# Side-chain swaps in a minibinder against a Bacteroidales cupin protein

The target was a cupin type-2 domain-containing protein from Bacteroidales, and the sequence used may represent one domain of it.

Target sequence: MTQPTHPIGQEINAFGQVINNKELMLVHLRLKSGEQVPPHDHKGQEVFFTVVAGTVEVTLDETETYRLSTGTVLHFPGEARVGVKAVEESEFFVYLINRQ

Starting sequence of the 90-residue minibinder: NEEEEDKKRVEEAKKLLKEIEKASGEEQEKILERVLKIAEKIGLFEAMLNLLSFFYLVADKLRARGDKFGDELESASFKALVDFMKRQSQ

Structure prediction before any mutation:
């Protein structure tokens, strides 16, 4: 056996809160068509929202709406209230980066 | 304190979710109802997300063996998350 005893990388396939440490929280969600996450905020954090499958509408402060699909990252300050609506079955990551 | 109480709630709910893996039919529904009653009492966001992760895990295992209850379990987890967020805004 020649495998190293401690690999450098870790694949993350789980859903929910998949990372939570002093630097960041990473959330991985899957939503069915039409499902919505009601407006909420992430004060003290910078938010990076990335879609890996499907299409979602992300609404900021209940006024700005962005339609996101794969290949796009939406960044916003966590003080903005964010709502999410899945236009179709969708999967996305949300990186919540703690400010210093 | 709330953190300690929520940790106990999450562990109890995870134990029940493991029982859903072994159950079928009406028993799965009854166990799920017990899980959701526990989820209603969770007050901390981190605890709710920790529980949500386990819902996904069990739902995926059920689907992998052809058990359609996996879909119901995932839908229930999302409703629990939405309900939690509504409580947080009040």
């Amino acid at each position: 056996m020649t495998q190293p005893t401690h690999p450098i990388g870790q694949e993350i396939n789980a859903f929910g809160q998949v990372i939570n440490n002093k630097e960041l929280m990473l959330v991985h969600l899957r939503l069915k068509s039409g499902e919505q996450v009601p407006p909420h905020d992430h004060k003290g954090q910078e938010v990076f929202f990335t879609v890996v499958a499907g299409t979602v509408e992300v609404t900021l402060d209940e006024t700005e709406t962005y339609r996101l699909s794969t290949g796009t990252v939406l960044h916003f300050p966590g003080e903005a209230r964010v709502g999410v609506k899945a236009v179709e079955e969708s999967e996305f990551f949300v990186y919540l980066i703690n400010r210093q | 304190n709330e953190e300690e109480e929520d940790k106990k709630r999450v562990e109890e709910a995870k134990k029940l979710l493991k029982e859903i893996e072994k159950a079928s039919g009406e028993e799965q529904e009854k166990i799920l109802e017990r899980v959701l009653k526990i989820a209603e009492k969770i007050g901390l966001f981190e605890a709710m997300l920790n529980l949500l992760s386990f819902f996904y895990l069990v739902a995926d295992k059920l689907r992998a063996r052809g058990d359609k209850f996996g879909d119901e379990l995932e839908s229930a987890s999302f409703k629990a998350l939405v309900d939690f967020m509504k409580r947080q805004s009040q």

The site on the target combined strand residues, including Asn20, Met25, Val27 to Leu31 and Glu35 to Val37, with loop residues, including Phe15 to Gln17, Lys32, Pro38, His40 and His42. The binder faced it with helices 3 and 4.

All structures and binding effects described here were computed, not measured. Each candidate was built from and compared with the template, meaning the best design up to that point.

## 1. p.Ser75Tyr

The first candidate carried p.Ser75Tyr in helix 4, where the serine had formed a hydrogen bond with the target's Lys32. With this swap, the complex was predicted to form less readily, and the starting design remained the template. No reliable bound arrangement emerged. The bulky ring may have fitted poorly where a short polar side chain had sufficed.

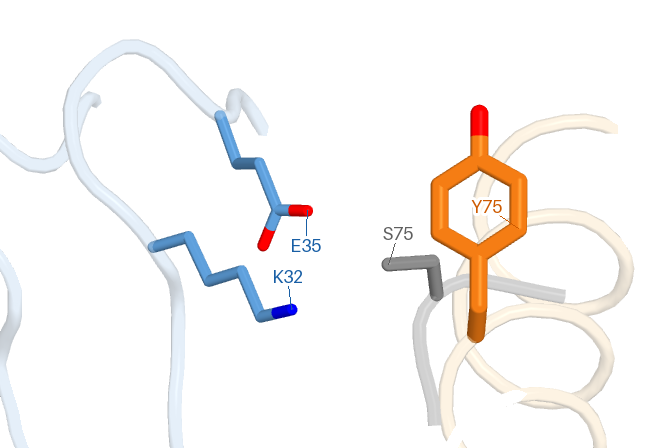
Close-up of p.Ser75Tyr, with the old side chain in gray, the new one in orange and target residues Lys32 and Glu35 in blue. The close-ups each come from a single predicted structure, whose polar contacts are dashed; the text counts only contacts that most of the models share.

## 2. p.Tyr56Ile

In helix 3, p.Tyr56Ile replaced a ring that had rested against the target's Phe15 and Gly16. Once isoleucine was introduced, the modelled interaction weakened, so Tyr56 was kept. The new contacts were uncertain, but a shorter, branched side chain probably could not cover this loop as the flat ring had.

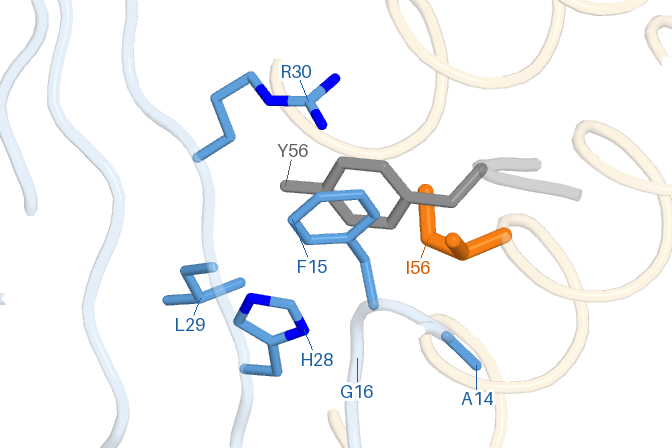
The p.Tyr56Ile swap beside target residues Ala14 to Gly16 and His28 to Arg30.

## 3. p.Tyr56Trp and p.Ser75Asn

This candidate combined p.Tyr56Trp, at the contact with the target's Phe15 and Gly16, and p.Ser75Asn, at the hydrogen bond to its Lys32. Predicted binding was impaired, and neither swap was retained. The binder could not be placed with confidence. Both swaps kept the general chemistry while adding bulk, so crowding was plausible, although their effects could not be separated.

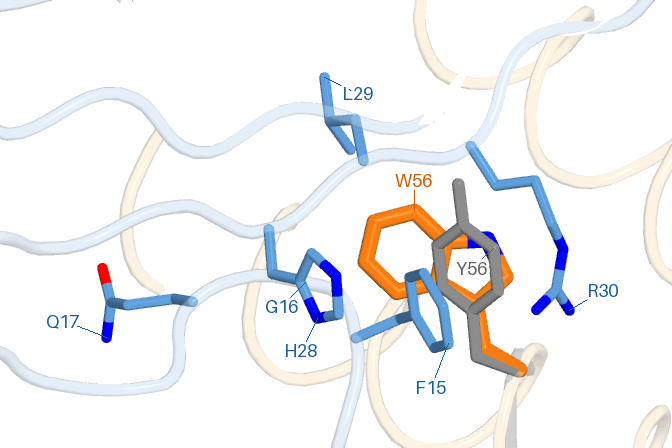
The p.Tyr56Trp swap laid onto the template's pose, with target residues Phe15 to Gln17 and His28 to Arg30.

## 4. p.Tyr56Glu and p.Asp60Tyr

Here p.Tyr56Glu removed the ring lying on the target's Phe15 and Gly16, while p.Asp60Tyr removed an acid that had formed a salt bridge with its Arg30. Against the template, the pair was computed to be worse and was dropped. The bound geometry was unresolved. Loss of aromatic packing, loss of the charge pair or both could have been responsible.

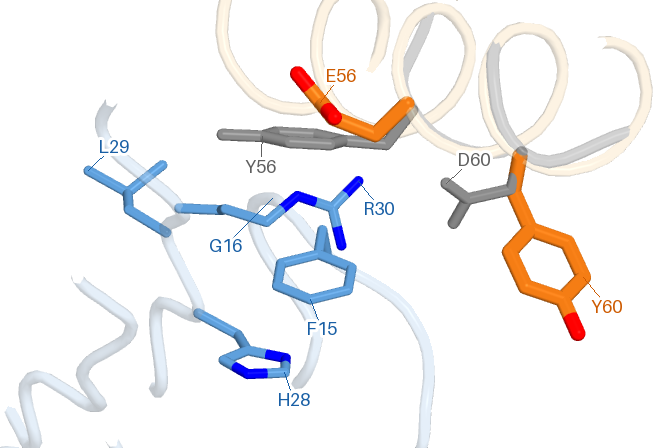
The p.Tyr56Glu and p.Asp60Tyr swaps superimposed on the template's pose, near target residues Phe15, Gly16 and Arg30.

## 5. p.Glu74Phe

The binder's Glu74 had also formed a salt bridge with the target's Arg30, from helix 4, and p.Glu74Phe put an uncharged ring in its place. The computed verdict was that binding worsened, so the glutamate stayed. No dependable contacts could be assigned. Although aromatic rings can stack on arginine, this one apparently did not make up for the missing charge.

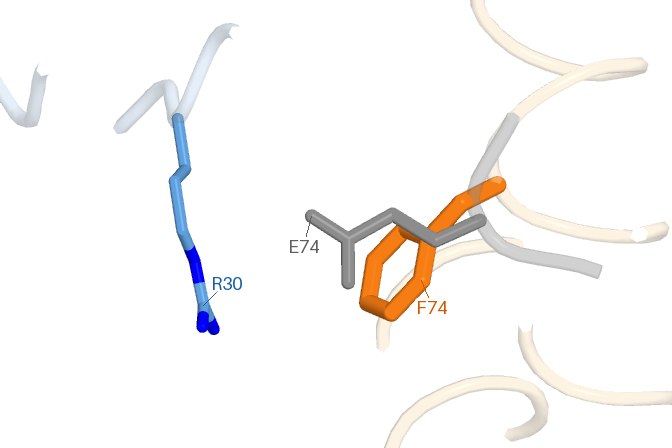
The p.Glu74Phe swap next to target residue Arg30.

## 6. p.Tyr56Gln

The p.Tyr56Gln swap substituted a flexible amide for the ring that had covered the target's Phe15 and Gly16. The model suggested lower affinity than before, and the template was unchanged. Where the glutamine lay was unclear. It could still form hydrogen bonds, so the missing aromatic surface seemed the likelier cause.

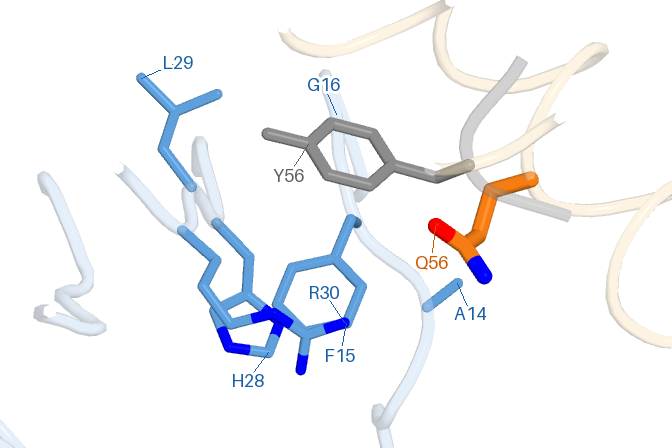
The p.Tyr56Gln swap among target residues Ala14 to Gly16 and His28 to Arg30.

## 7. p.Glu74Ile

With p.Glu74Ile, a branched hydrocarbon replaced the glutamate paired with the target's Arg30. The resulting complex was expected to form less readily, and the candidate was set aside. It yielded no trustworthy pose. Two differently shaped hydrophobic residues had now fared worse here, which pointed to the lost salt bridge as the shared cause.

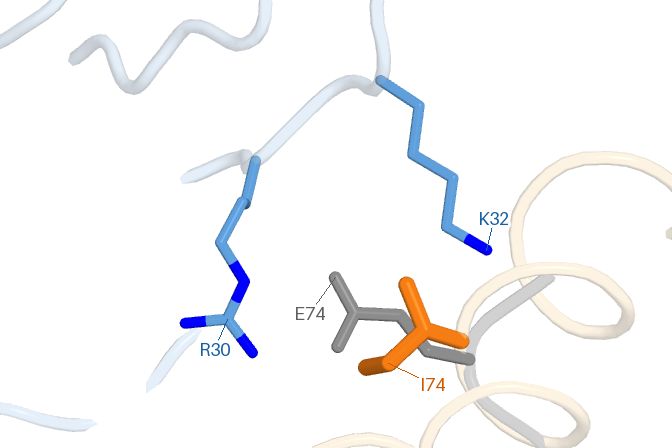
The p.Glu74Ile swap laid onto the template's pose, with target residues Arg30 and Lys32.

## 8. p.Phe78Ile and p.Met85Leu

Two helix 4 swaps, p.Phe78Ile and p.Met85Leu, were made together. The phenylalanine had touched the target's Leu31, Glu35 and Val37, and the methionine its Val37, Pro38 and His40. Once both swaps were in place, the predicted interaction strengthened, and this candidate became the template.

Ile78 still met the target's Leu31 and Glu35, and Leu85 its Pro38 and His40, but neither reached Val37. More compact hydrophobic side chains may have let the helix settle more comfortably, although neither swap could be credited alone.

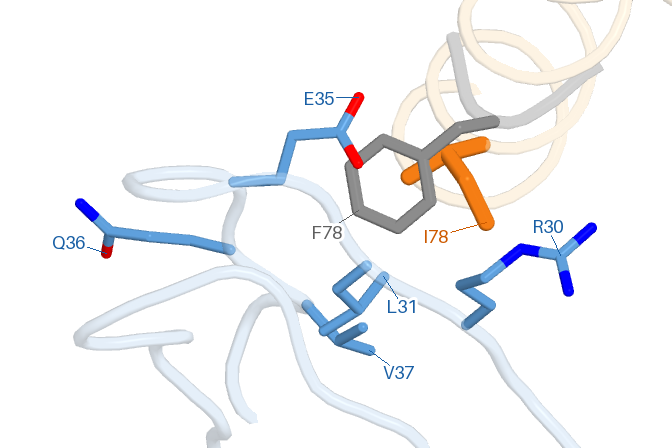
The p.Phe78Ile swap with target residues Arg30, Leu31 and Glu35 to Val37.

## 9. p.Val82Ala

Between those two positions, p.Val82Ala shortened a side chain that had leaned on the target's Pro38. Modelled binding was greatly improved, and the swap was carried forward.

Ala82 kept the Pro38 contact. Elsewhere, the binder's Asp71 gained a salt bridge to the target's Lys32, and its Ser75 a hydrogen bond to the target's Glu35. The binder's Arg63 also came near Lys32, a potentially repulsive pairing. The valine had probably acted as a wedge, and trimming it may have allowed polar groups farther along helix 4 to engage.

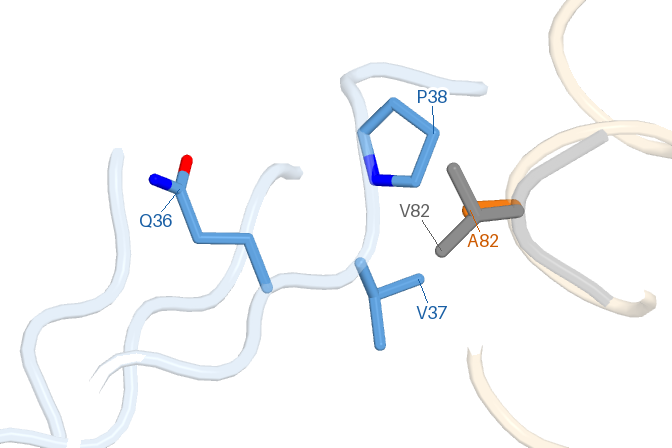
The p.Val82Ala swap facing target residues Gln36, Val37 and Pro38.

## 10. p.Ser77Gly

The p.Ser77Gly swap removed a helix 4 side chain that had made no consistent contact with the target. The candidate was computed to be better than the template and replaced it. Gly77 had no stable partner on the target either, so the contacts did not explain the gain.

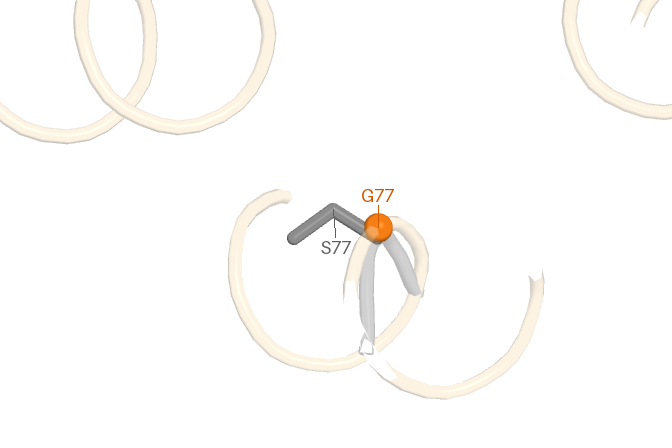
The p.Ser77Gly swap, with no target residue close enough to be drawn.

## 11. p.Asn50Gly

In helix 3, p.Asn50Gly replaced an asparagine that had only grazed the target's Gln17. The verdict from the prediction was that binding held steady, and the template kept Asn50. Glycine brushed Gln17 just as lightly, suggesting that the amide had contributed little.

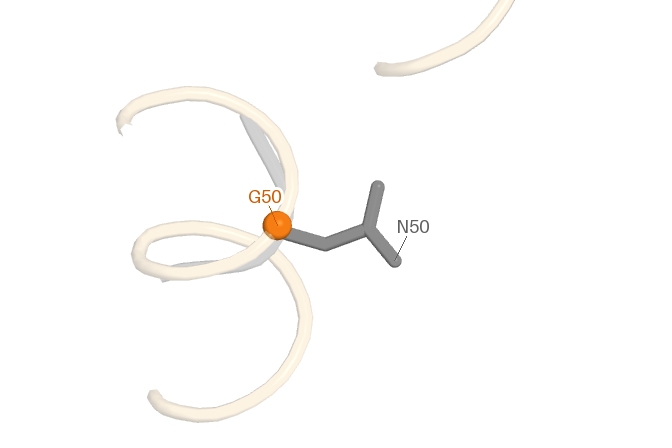
The p.Asn50Gly swap, with no target residue near enough to appear.

## 12. p.Asp60Leu

The p.Asp60Leu swap exchanged the helix 3 acid bridged to the target's Arg30 for a similarly shaped hydrophobic residue. The model put affinity far lower than before, and Asp60 was retained.

Leu60 lay against the target's Phe15 instead. The binder's Tyr56 also lost its packing against Arg30, and Asp71 its salt bridge to the target's Lys32. The Asp60 charge pair therefore appeared to help position both helices, a role that the new hydrophobic contact did not fill.

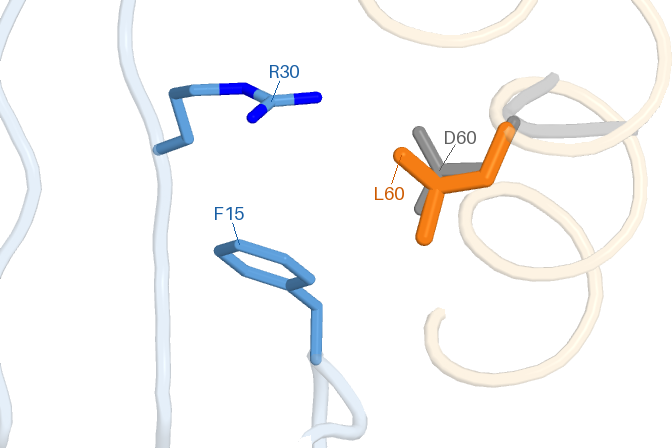
The p.Asp60Leu swap with target residues Phe15 and Arg30.

## 13. p.Ile78Val

The p.Ile78Val swap took one carbon from a side chain that, in the current template, rested on the target's Leu31. The complex was predicted to form about as readily, so Ile78 stayed. Valine maintained the Leu31 contact, which implied that either branched hydrophobic residue was adequate.

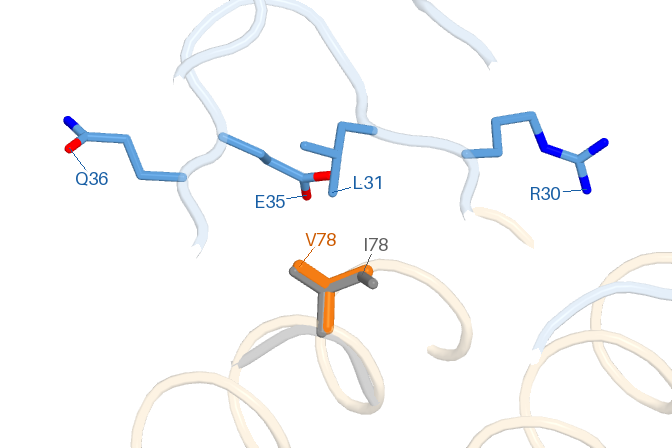
The p.Ile78Val swap near target residues Arg30, Leu31, Glu35 and Gln36.

## 14. p.Asp60Trp and p.Ile78Ser

This candidate paired p.Asp60Trp, at the salt bridge to the target's Arg30, with p.Ile78Ser, at the hydrophobic contact with its Leu31. After both were introduced, the computed interaction weakened sharply, and both were discarded. No convincing bound structure was obtained. Losing the acid might have been enough, given the result for p.Asp60Leu, but a small polar residue opposite Leu31 could have added to the cost.

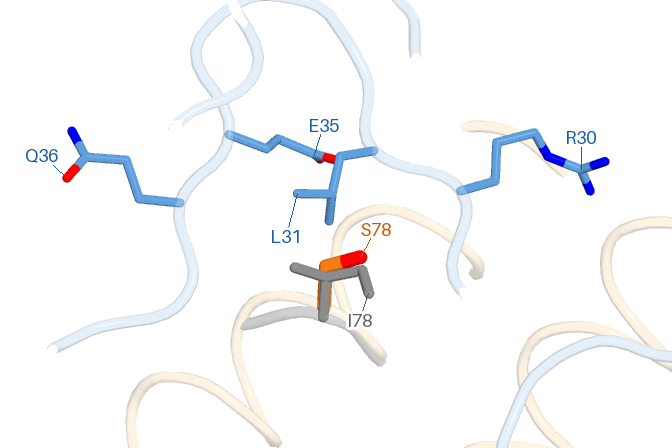
The p.Ile78Ser swap overlaid on the template's pose, with target residues Arg30, Leu31, Glu35 and Gln36.

## 15. p.Leu85Pro

Near the end of helix 4, p.Leu85Pro replaced the leucine seated against the target's Pro38 and His40. Predicted binding was severely impaired, and the leucine was kept.

Pro85 made no lasting contact with the target, and the neighboring Lys86 lost its hold on Pro38. Around the target's Lys32, the binder's Asp71 gained a backbone hydrogen bond and Arg63 was no longer close, but these changes did not compensate. Proline probably distorted the helix as well as removing a packing side chain.

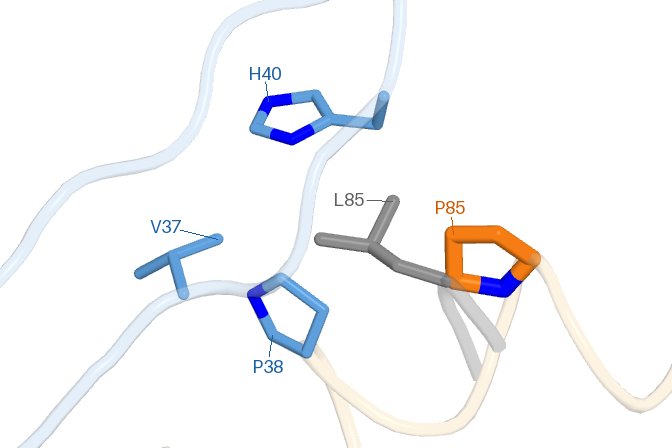
The p.Leu85Pro swap beside target residues Val37, Pro38 and His40.

## 16. p.Leu49Phe and p.Glu74Arg

The p.Leu49Phe swap enlarged a helix 3 residue that had contacted the target's Gln17 and Val27, while p.Glu74Arg reversed a charge paired with its Arg30. Relative to the template, the candidate was modelled as far worse and was not adopted. Its placement on the target remained undetermined. Repulsion from Arg30 would have been consistent with the earlier losses at position 74, although crowding by Phe49 could not be excluded.

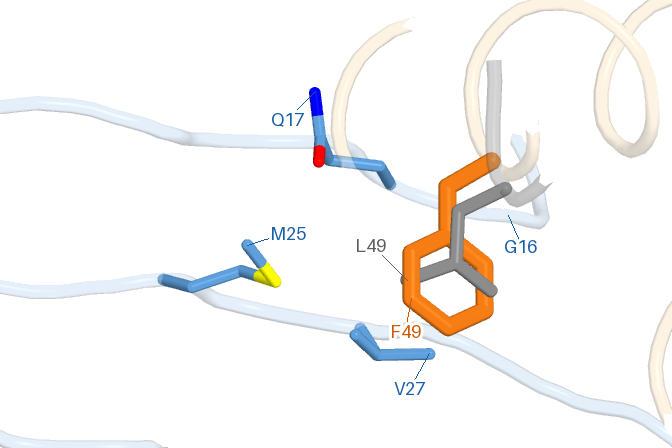
The p.Leu49Phe swap laid onto the template's pose, with target residues Gly16, Gln17, Met25 and Val27.

## The final design and the target's preferences

The best design was candidate 10, which carried p.Ser77Gly, p.Phe78Ile, p.Val82Ala and p.Met85Leu. It was predicted to bind far better than the starting design, and its interface was modelled with confidence.

Final sequence: NEEEEDKKRVEEAKKLLKEIEKASGEEQEKILERVLKIAEKIGLFEAMLNLLSFFYLVADKLRARGDKFGDELESAGIKALADFLKRQSQ

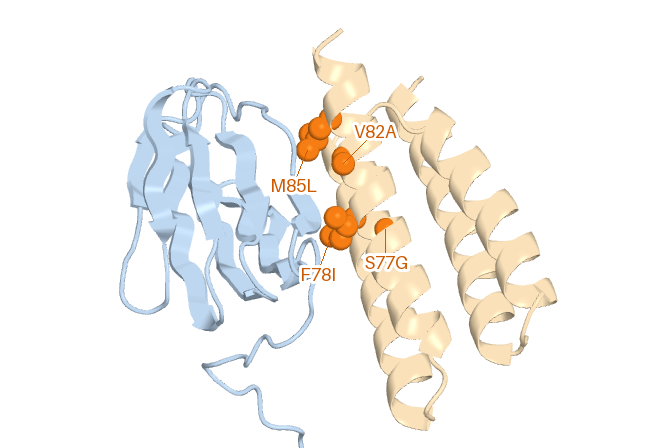
The whole final complex, with the target in pale blue, the binder in pale orange and the side chains that differ from the start as orange spheres.

The predictions favored a binder that met the target's Arg30 with acids at both positions 60 and 74. They also favored tyrosine at position 56, which in the final design lay against the target's Phe15, Gly16, Leu29 and Arg30 and formed a hydrogen bond to the Arg30 backbone. Earlier in helix 3, Phe45 covered the target's Met25 and His42, Leu49 met its Gln17 and Val27, and hydrogen bonds joined Glu46 to its Asn20 and Ser53 to its Gln17 backbone. None of these four binder positions was varied alone.

Along helix 4, the predictions favored compact hydrophobic side chains: isoleucine or valine at position 78 against the target's Leu31, leucine at 85 against its Pro38 and His40, and, most clearly, alanine at 82 against Pro38. The binder's Asp71 and Ser75 supplied short polar partners for the target's Lys32 and Glu35, while glycine at 77 was preferred for no evident reason. The changes to avoid, according to the predictions, were removing or reversing either acid facing Arg30, replacing Tyr56, adding bulk at position 75 or 82, and placing proline at 85.